# Side chains at an antibody interface with FAM72

The target is protein FAM72, possibly a single domain of it: MRPHFRSKVVCILNCLHCSSQVCKRGMKAILLADTNIELFSTDAPPFGVQLVYDDYLTRNCQCRIRDVACLGCGNVIGYHVTQPCGPCMDACNNGHFWMFHVTEVNSHERPSGQGKLLLLKS

The starting antibody Fv, with heavy (H:) and light (L:) chains each numbered sequentially, is: VH: EVKLVESGPELKKPGETVKISCKASGFDITKHLMNWVKQAPGKGLKWMGWIGAVLSATTYADDFKGRFAFSLETSASTAYLQINNLKNEDTATYFCARYNTTDNLLSYWGQGTTLTVSS VL: DIVMTQAPATLSVTPGDRVSLSCRASQSIDDLVYWYQQKSHESPRLLLKYASESESGIPSRFSGSGSGSDFTLTINSVEPEDVGMYYCQNDWSQQLTFGGGTKLEIK

The two are predicted to dock like this:
Amino acid sequence: MRPHFRSKVVCILNCLHCSSQVCKRGMKAILLADTNIELFSTDAPPFGVQLVYDDYLTRNCQCRIRDVACLGCGNVIGYHVTQPCGPCMDACNNGHFWMFHVTEVNSHERPSGQGKLLLLKS
Amino acid sequence: EVKLVESGPELKKPGETVKISCKASGFDITKHLMNWVKQAPGKGLKWMGWIGAVLSATTYADDFKGRFAFSLETSASTAYLQINNLKNEDTATYFCARYNTTDNLLSYWGQGTTLTVSS
Amino acid sequence: DIVMTQAPATLSVTPGDRVSLSCRASQSIDDLVYWYQQKSHESPRLLLKYASESESGIPSRFSGSGSGSDFTLTINSVEPEDVGMYYCQNDWSQQLTFGGGTKLEIK
């Protein structure tokens, strides 16, 4: 369940349901197991969310994940990979274990203080 | 106007319990994270953790797991910090601060509550 | 955890001086650094966010720079009212971490 980046631009993510800022470092990505699935991923634990419910196995691989809920409203807006499986770790290890569904968040490109876009260093 | 008003100074002995209040006005306390920050005399700021109403979420920094408990009384728009089994090292000023969930900033702080723990 | 190291510990200046306060993170944290001023017997006040953006109502003499792990707060022309402590803070992970502070005082 590891994403592949479509863009190195860093975005701020807000919960679609309540507008709470749920992530300061979101990157648009495509799910490697299904390239038709777009999402946002991040490599730092986001502050405005909480893990909820028990972990479970993904449909597409043997990764264990937990649902991620917004601290502003409680809606499930993404998931966290708690135990990546071997094949996913072998295929891509970019450190992004937090995912947000594109249908649950709004995104805005994050400026770098003088109006320039903040970009992920390669 | 967003405002945080903390309870007055406390003088305690080791082994006692204290409960510090932080009354919020000008915003809905249930939509934000209320943080506590310790400042020992002559020392810097040390983040203790936060509490939120949504999902009953609470986080304690490692050094503050155990004797420290955060709570909310949402009907009174008030956050609380309770410290059990007080020690001399708990002598400090304790600040509450709002972590705004919309912009993720600690922009509003209480005036601080001075706690003195001495034999 | 991320350690924020501030230097110098104390800075003695004359009004009108241009001064710079250093904050170094133990790892790269993008621009997720926030600067606070704390005057004697007061609560902290947010000055700068995202390393360089001024909070509303902050005098223009305060500016910030840096990205990655090295950050600087600059006061272009120090005024006597600027005396106090200055802290940097990060929120890269789910924990907030403050630096040890820099004391600004007038000679």
């Amino acid at each position: 369940m590891r994403p592949h980046f479509r863009s190195k631009v860093v975005c701020i993510l807000n919960c679609l349901h309540c507008s709470s800022q749920v992530c300061k470092r979101g990157m648009k990505a495509i799910l490697l197991a299904d390239t038709n699935i777009e999402l946002f991923s991040t490599d730092a634990p986001p502050f405005g969310v909480q893990l909820v419910y028990d972990d479970y196995l993904t449909r597409n691989c043997q990764c264990r994940i937990r649902d991620v809920a917004c601290l502003g409203c409680g809606n499930v807006i993404g998931y966290h990979v708690t135990q990546p499986c071997g094949p996913c770790m072998d295929a891509c290890n970019n450190g992004h274990f937090w995912m947000f569904h594109v249908t649950e968040v709004n995104s805005h490109e994050r400026p770098s203080g003088q109006g320039k876009l903040l970009l992920l260093k390669s | 106007e967003v405002k945080l008003v903390e309870s007055g100074p406390e003088l305690k002995k080791p082994g006692e319990t204290v409960k510090i209040s932080c009354k919020a006005s000008g915003f809905d306390i249930t939509k934000h994270l209320m943080n506590w920050v310790k400042q020992a005399p002559g020392k810097g700021l040390k983040w203790m953790g936060w509490i939120g109403a949504v999902l009953s979420a609470t986080t304690y920094a490692d050094d503050f797991k155990g004797r420290f408990a955060f709570s909310l009384e949402t009907s009174a728009s008030t956050a609380y910090l309770q410290i059990n089994n007080l020690k001399n090292e708990d002598t400090a000023t304790y600040f509450c601060a709002r972590y705004n969930t919309t912009d993720n900033l600690l922009s509003y702080w209480g005036q601080g509550t001075t706690l003195t723990v001495s034999s | 955890d991320i350690v924020m190291t501030q230097a110098p510990a104390t800075l003695s200046v004359t009004p009108g001086d241009r001064v710079s306060l250093s904050c170094r993170a133990s790892q790269s944290i993008d621009d997720l650094v926030y600067w606070y001023q704390q005057k004697s017997h007061e609560s902290p006040r947010l000055l700068l966010k995202y390393a360089s953006e001024s909070e509303s109502g902050i005098p223009s003499r305060f500016s910030g720079s840096g990205s990655g792990s090295d950050f600087t707060l600059t006061i272009n022309s120090v005024e006597p009212e600027d005396v106090g402590m200055y802290y940097c803070q990060n929120d890269w992970s789910q924990q907030l971490t403050f630096g040890g502070g820099t004391k600004l005082e007038i000679k």

All structures and binding effects described here come from computation, not measurement.

## Around target Phe47, Lys24 and Arg110

Q: Is the H:L33P variant going to bind the target worse?

A: Yes, far worse, according to the prediction. H:Leu33 in CDR-H1 rests against target Phe47 and Leu71, both hydrophobic. With proline, the model finds no reliable binding pose. Proline has less reach and constrains the backbone, so it may both remove packing and distort the loop. The starting design remains the current lead.

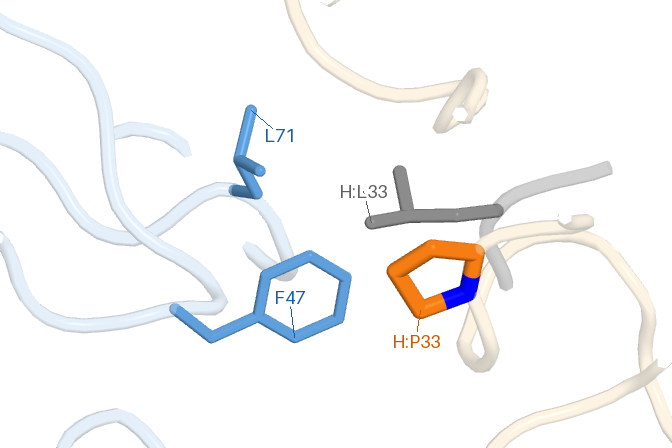
H:L33P is shown with the old side chain in gray, the new one in orange, and target Phe47 and Leu71 in blue. Here and below, any dashes link polar atoms that lie close in one sampled model; a bond that most other predictions lack is treated as absent in the text.

Q: How would L:Y34R and L:S93R together change the interaction with the target?

A: They are predicted to weaken it greatly. L:Tyr34 in CDR-L1 hydrogen-bonds to target Lys24, while L:Ser93 in CDR-L3 grazes target Pro45 and Phe47. The variant cannot be placed with confidence. One arginine might repel the lysine and the other crowd a nonpolar surface, but this step cannot separate their effects. Neither is kept.

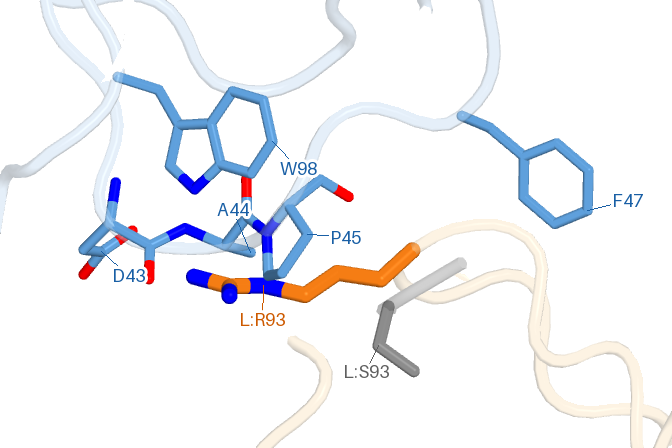
L:S93R is overlaid on the earlier design's pose, near target Asp43, Ala44, Pro45, Phe47 and Trp98.

Q: Assume L:D31N and L:L96I are introduced. Is binding to the target predicted to drop?

A: No, it is predicted to rise. L:Asp31 in CDR-L1 forms a salt bridge with target Arg110. Asparagine hydrogen-bonds to that arginine instead, and also to the backbone of target Pro111 and Ser112. Its amide can donate as well as accept hydrogen bonds, which may suit this loop.

In CDR-L3, L:Ile96 lies against target Phe47 as the leucine does. Elsewhere, L:Leu32 and L:Tyr50 gain contact with target Arg110, and H:Leu55 with target Leu71. Neither edit can be credited alone, and both enter the current lead.

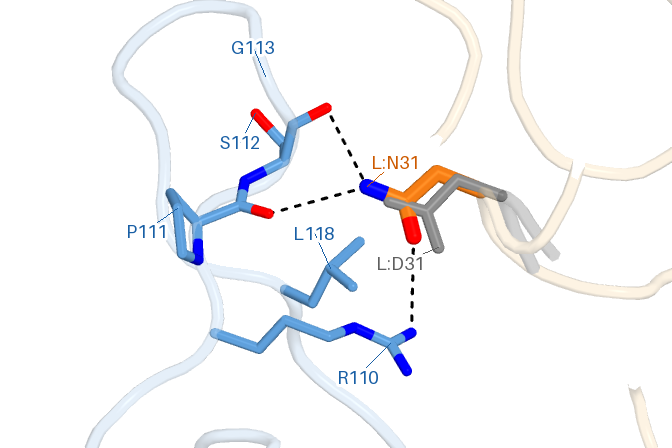
L:D31N is shown with target Arg110, Pro111, Ser112, Gly113 and Leu118.

## CDR-H3 and CDR-L1 against polar target loops

Q: Might the H:T101V variant be expected to bind the target more poorly?

A: No; predicted binding is similar. H:Thr101 in CDR-H3 makes a backbone-to-backbone hydrogen bond with target Gln21, which needs no hydroxyl and survives with valine. Valine adds packing against target Ser20, while L:Tyr50 loses contact with target Arg110. These small changes may cancel, and the edit is not carried forward.

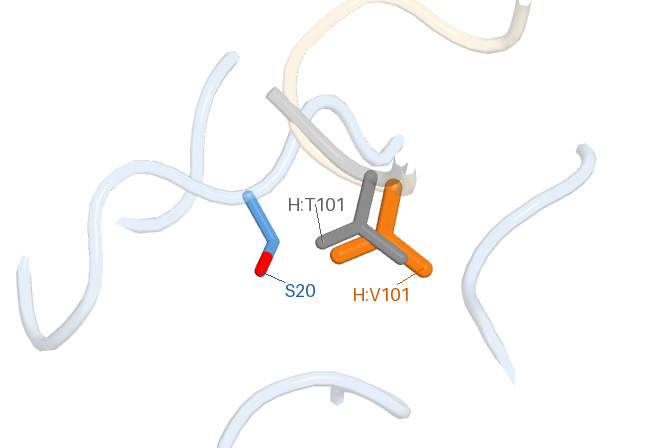
H:T101V is shown beside target Ser20.

Q: If L:D30T and L:N31K were adopted, would they be worth keeping for binding purposes?

A: No, predicted binding declines sharply. In the current lead, L:Asp30 forms salt bridges with target Arg25 and Arg110, and L:Asn31 hydrogen-bonds along target Arg110 to Ser112. The variant yields no dependable pose. Removing a negative charge and adding a positive one beside these arginines is a plausible cause, though each edit's share is unknown.

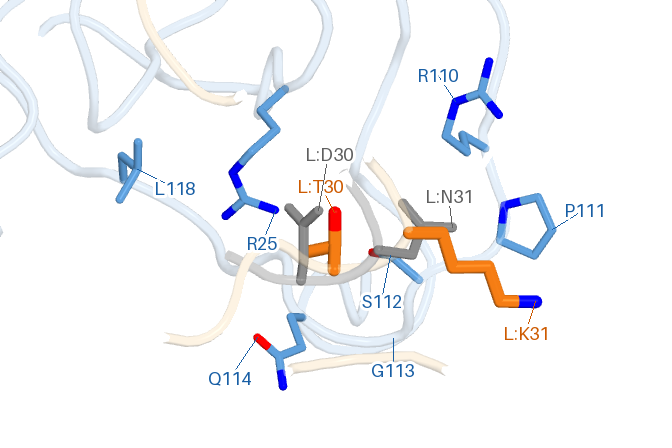
L:D30T and L:N31K are shown with target residues including Arg25, Arg110, Pro111 and Ser112.

## The target loop from Asp43 to Phe47

Q: What does H:W50Y do to the binder's affinity for the target?

A: It raises the predicted affinity. H:Trp50 in CDR-H2 contacts target Phe47 and Leu71, and tyrosine retains both. In addition, framework residue H:Trp47 now reaches target Phe47, H:Ala57 meets target Leu71, and L:Asp30 packs against target Arg25. The smaller ring may let its neighbors settle closer. H:W50Y joins L:D31N and L:L96I in the current lead.

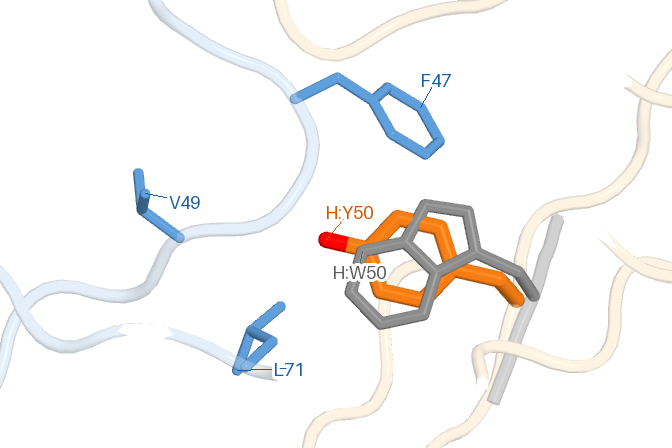
H:W50Y is shown with target Phe47, Val49 and Leu71.

Q: Is the H:N35K variant going to bind the target worse?

A: Yes, it is predicted to be worse. H:Asn35 in CDR-H1 only brushes target Phe47, and lysine makes no lasting target contact. However, H:Leu33, H:Trp47 and H:Tyr50 all lose their packing against that ring, while only L:Gln94 gains it. A long, charged side chain probably unsettles the hydrophobic cluster, so even a position with little contact can matter. The edit is dropped.

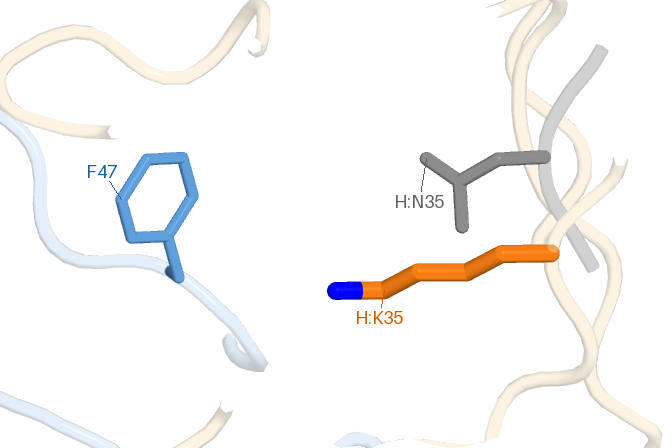
H:N35K is shown beside target Phe47.

Q: How would H:T58G with L:W92F change the interaction with the target?

A: The pair is expected to weaken it. L:Trp92 in CDR-L3 spans target Arg25, Asp43 and Ala44, whereas phenylalanine misses Asp43. Packing against target Arg25 also passes from L:Asp30 to L:Leu32. Position H:58 in CDR-H2 has no stable target contact before or after. The smaller ring may cover too little, or glycine may loosen the backbone; this step cannot tell which. Neither edit is kept.

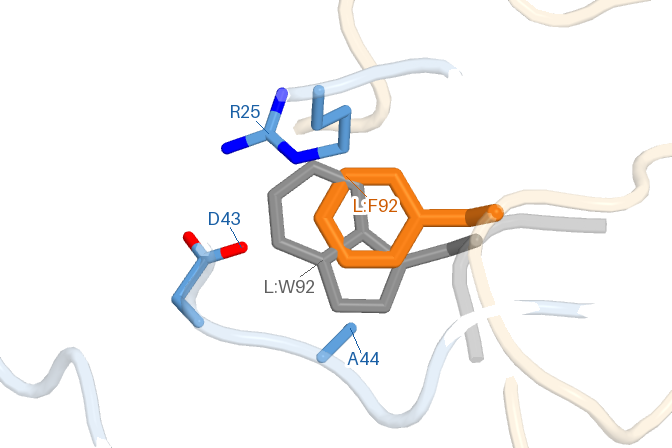
L:W92F is shown with target Arg25, Asp43 and Ala44.

## Around target Lys24 and the Gln50 strand

Q: Assume L:Y34M and L:Y50F are introduced. Is binding predicted to drop?

A: No, it is predicted to stay level. Methionine gives up the hydrogen bond from L:Tyr34 to target Lys24 and hardly reaches that residue. In CDR-L2, L:Phe50 preserves the tyrosine's packing against target Lys24 and Arg110. Neither hydroxyl seems essential, which suggests that the earlier arginine pair costs more than just a hydrogen bond. The current lead is unchanged.

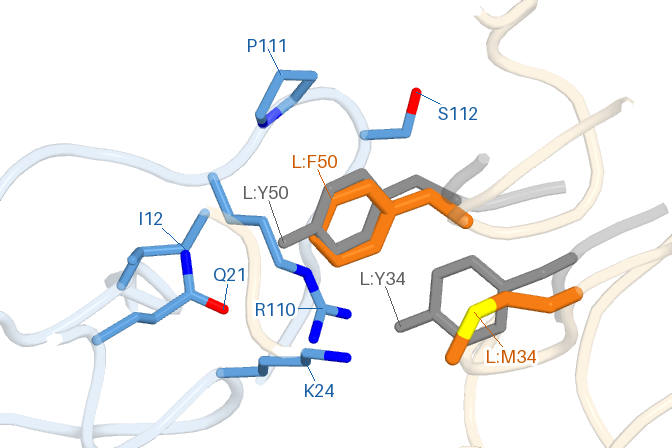
L:Y34M and L:Y50F are shown with target residues including Gln21, Lys24 and Arg110.

Q: Might the variant with H:L55Q and L:S52D be expected to bind more poorly?

A: Yes, much poorer binding is expected. H:Leu55 in CDR-H2 nestles among target Gln50, Val52, Leu71 and Gly74, with a backbone hydrogen bond to Gln50. Glutamine keeps only faint contact with target Gln50 and Val52. In CDR-L2, L:Ser52 skims target Ser112, and aspartate skims Ser112 to Gln114.

Elsewhere, L:Tyr50 loses target Lys24 and L:Trp92 loses target Asp43. Loss of the leucine's nonpolar fit is the likelier cause, but it is not tested alone. Both edits are discarded.

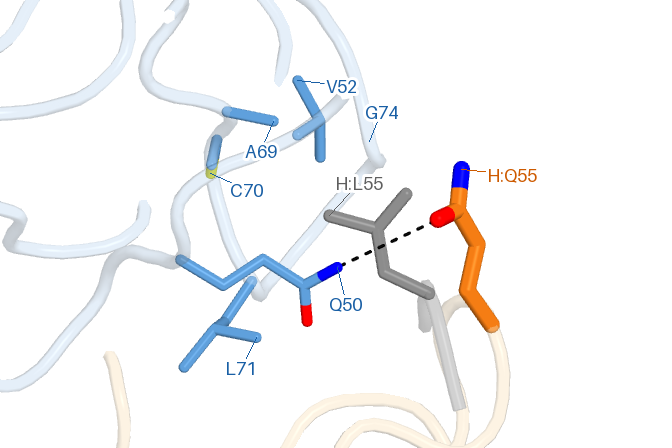
H:L55Q is shown with target residues including Gln50, Val52, Leu71 and Gly74.

## The CDR3 loops and neighboring CDR-L1

Q: If H:D103N and L:L32Y were adopted, would they be worth keeping for binding purposes?

A: Not especially; predicted binding barely changes. H:Asp103 in CDR-H3 lightly touches target Gln21 and Lys24, and asparagine only Gln21. L:Leu32 in CDR-L1 lies against target Lys24 and Arg110; tyrosine keeps Lys24 but trades Arg110 for Arg25 and Ala44. L:Asn31 and L:Tyr50 also lose contacts with target Arg110, while H:Thr101 gains a hydrogen bond to target Ser20. Gains and losses appear to balance, and the current lead stands.

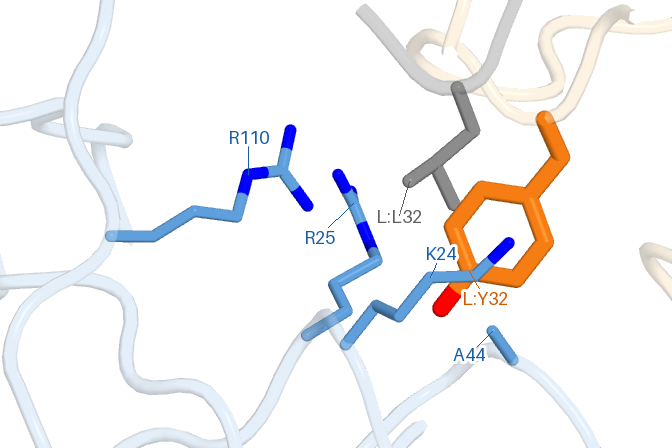
L:L32Y is shown with target Lys24, Arg25, Ala44 and Arg110.

Q: What do L:L32A and L:Q94E do to the binder's affinity for the target?

A: They lower the computed affinity steeply. Alanine loses the leucine's contact with target Lys24 and scarcely reaches Arg110. L:Gln94 in CDR-L3 sits against target Pro45 and Trp98 and hydrogen-bonds to the Pro46 backbone, whereas glutamate merely grazes target Pro45 and Phe47. H:Trp47, L:Asp30 and L:Tyr50 lose packing too.

Alanine may leave a gap, and charged glutamate cannot donate a hydrogen bond to a backbone carbonyl. Either could contribute, and neither is kept.

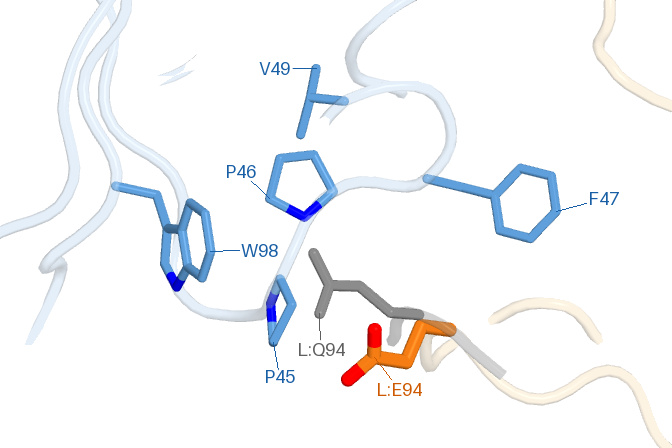
L:Q94E is shown with target Pro45, Pro46, Phe47, Val49 and Trp98.

Q: Is the H:L105Y variant going to bind the target worse?

A: No, about equally in the model. H:Leu105 in CDR-H3 has only marginal contact with target Lys24, and tyrosine has no persistent target contact. H:Asn104 loses its hydrogen bond to the target Gln21 backbone, while L:Gln94 gains packing against target Pro46. Position H:105 seems peripheral, and the edit is not adopted.

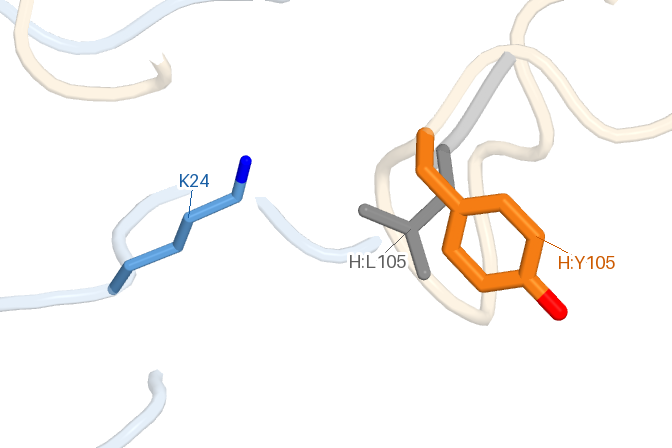
H:L105Y is shown with target Lys24.

Q: How would H:Y99W and L:N31W change the interaction with the target?

A: They are predicted to weaken it. In CDR-H3, H:Trp99 keeps the tyrosine's contact with target Phe47 and adds Gly48. L:Trp31 replaces hydrogen bonds to target Arg110 and Ser112 with packing against Val10 and Arg110. L:Asp30 loses its salt bridge to target Arg110, although L:Glu53 gains one. The new contacts may not repay the lost polar ones, but they do not settle the cause. Both edits are left out.

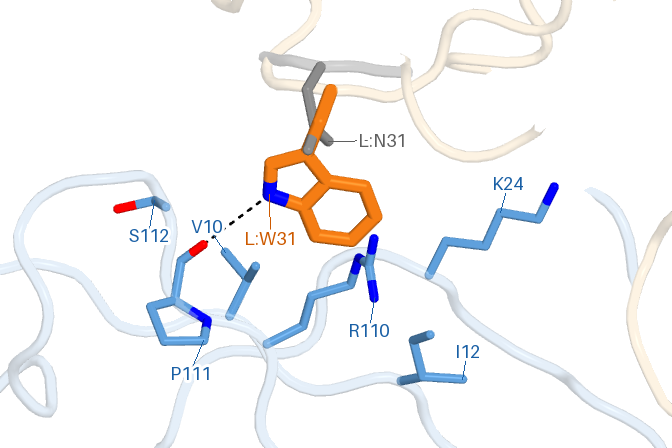
L:N31W is shown with target residues including Val10, Arg110 and Ser112.

## The interface as a whole

The best design overall carries H:W50Y, L:D31N and L:L96I. It is predicted to bind better than the start, with moderate confidence in its modelled interface.

Its sequence is: VH: EVKLVESGPELKKPGETVKISCKASGFDITKHLMNWVKQAPGKGLKWMGYIGAVLSATTYADDFKGRFAFSLETSASTAYLQINNLKNEDTATYFCARYNTTDNLLSYWGQGTTLTVSS VL: DIVMTQAPATLSVTPGDRVSLSCRASQSIDNLVYWYQQKSHESPRLLLKYASESESGIPSRFSGSGSGSDFTLTINSVEPEDVGMYYCQNDWSQQITFGGGTKLEIK

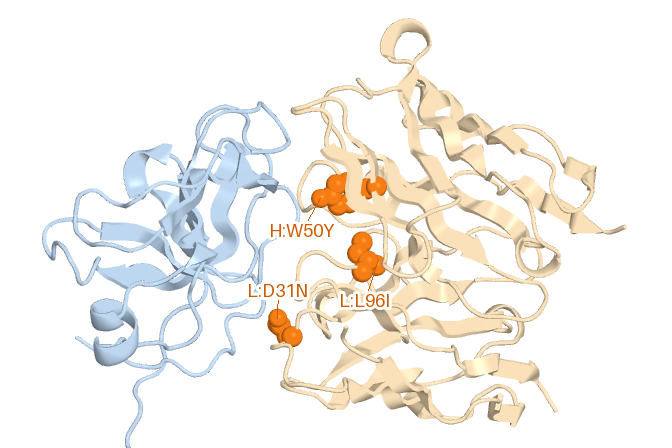
The whole complex shows the target in pale blue, the binder in pale orange, and H:W50Y, L:D31N and L:L96I as orange spheres.

The predictions favor nonpolar and aromatic side chains around target Phe47 and Leu71, supplied by H:Leu33, H:Trp47, H:Tyr50, H:Val54, H:Leu55, H:Tyr99 and L:Ile96. Tyrosine over tryptophan at H:50 is the only gain traced to a single edit.

Against target Lys24, Arg25 and Arg110, they favor acidic L:Asp30 and L:Asp91 (the latter never varied), a small hydrogen-bonding amide at L:31, leucine or tyrosine at L:32, and an aromatic ring at L:50. Along target Asp43 to Pro46, they favor the broad ring of L:Trp92 and the amide of L:Gln94.

They disfavor proline at H:33 and lysine at H:35. On the weaker evidence of paired edits, they also argue against adding positive charge near the target's basic residues, making H:55 polar, putting tryptophan at L:31, shrinking L:32 or L:92, and making L:94 acidic.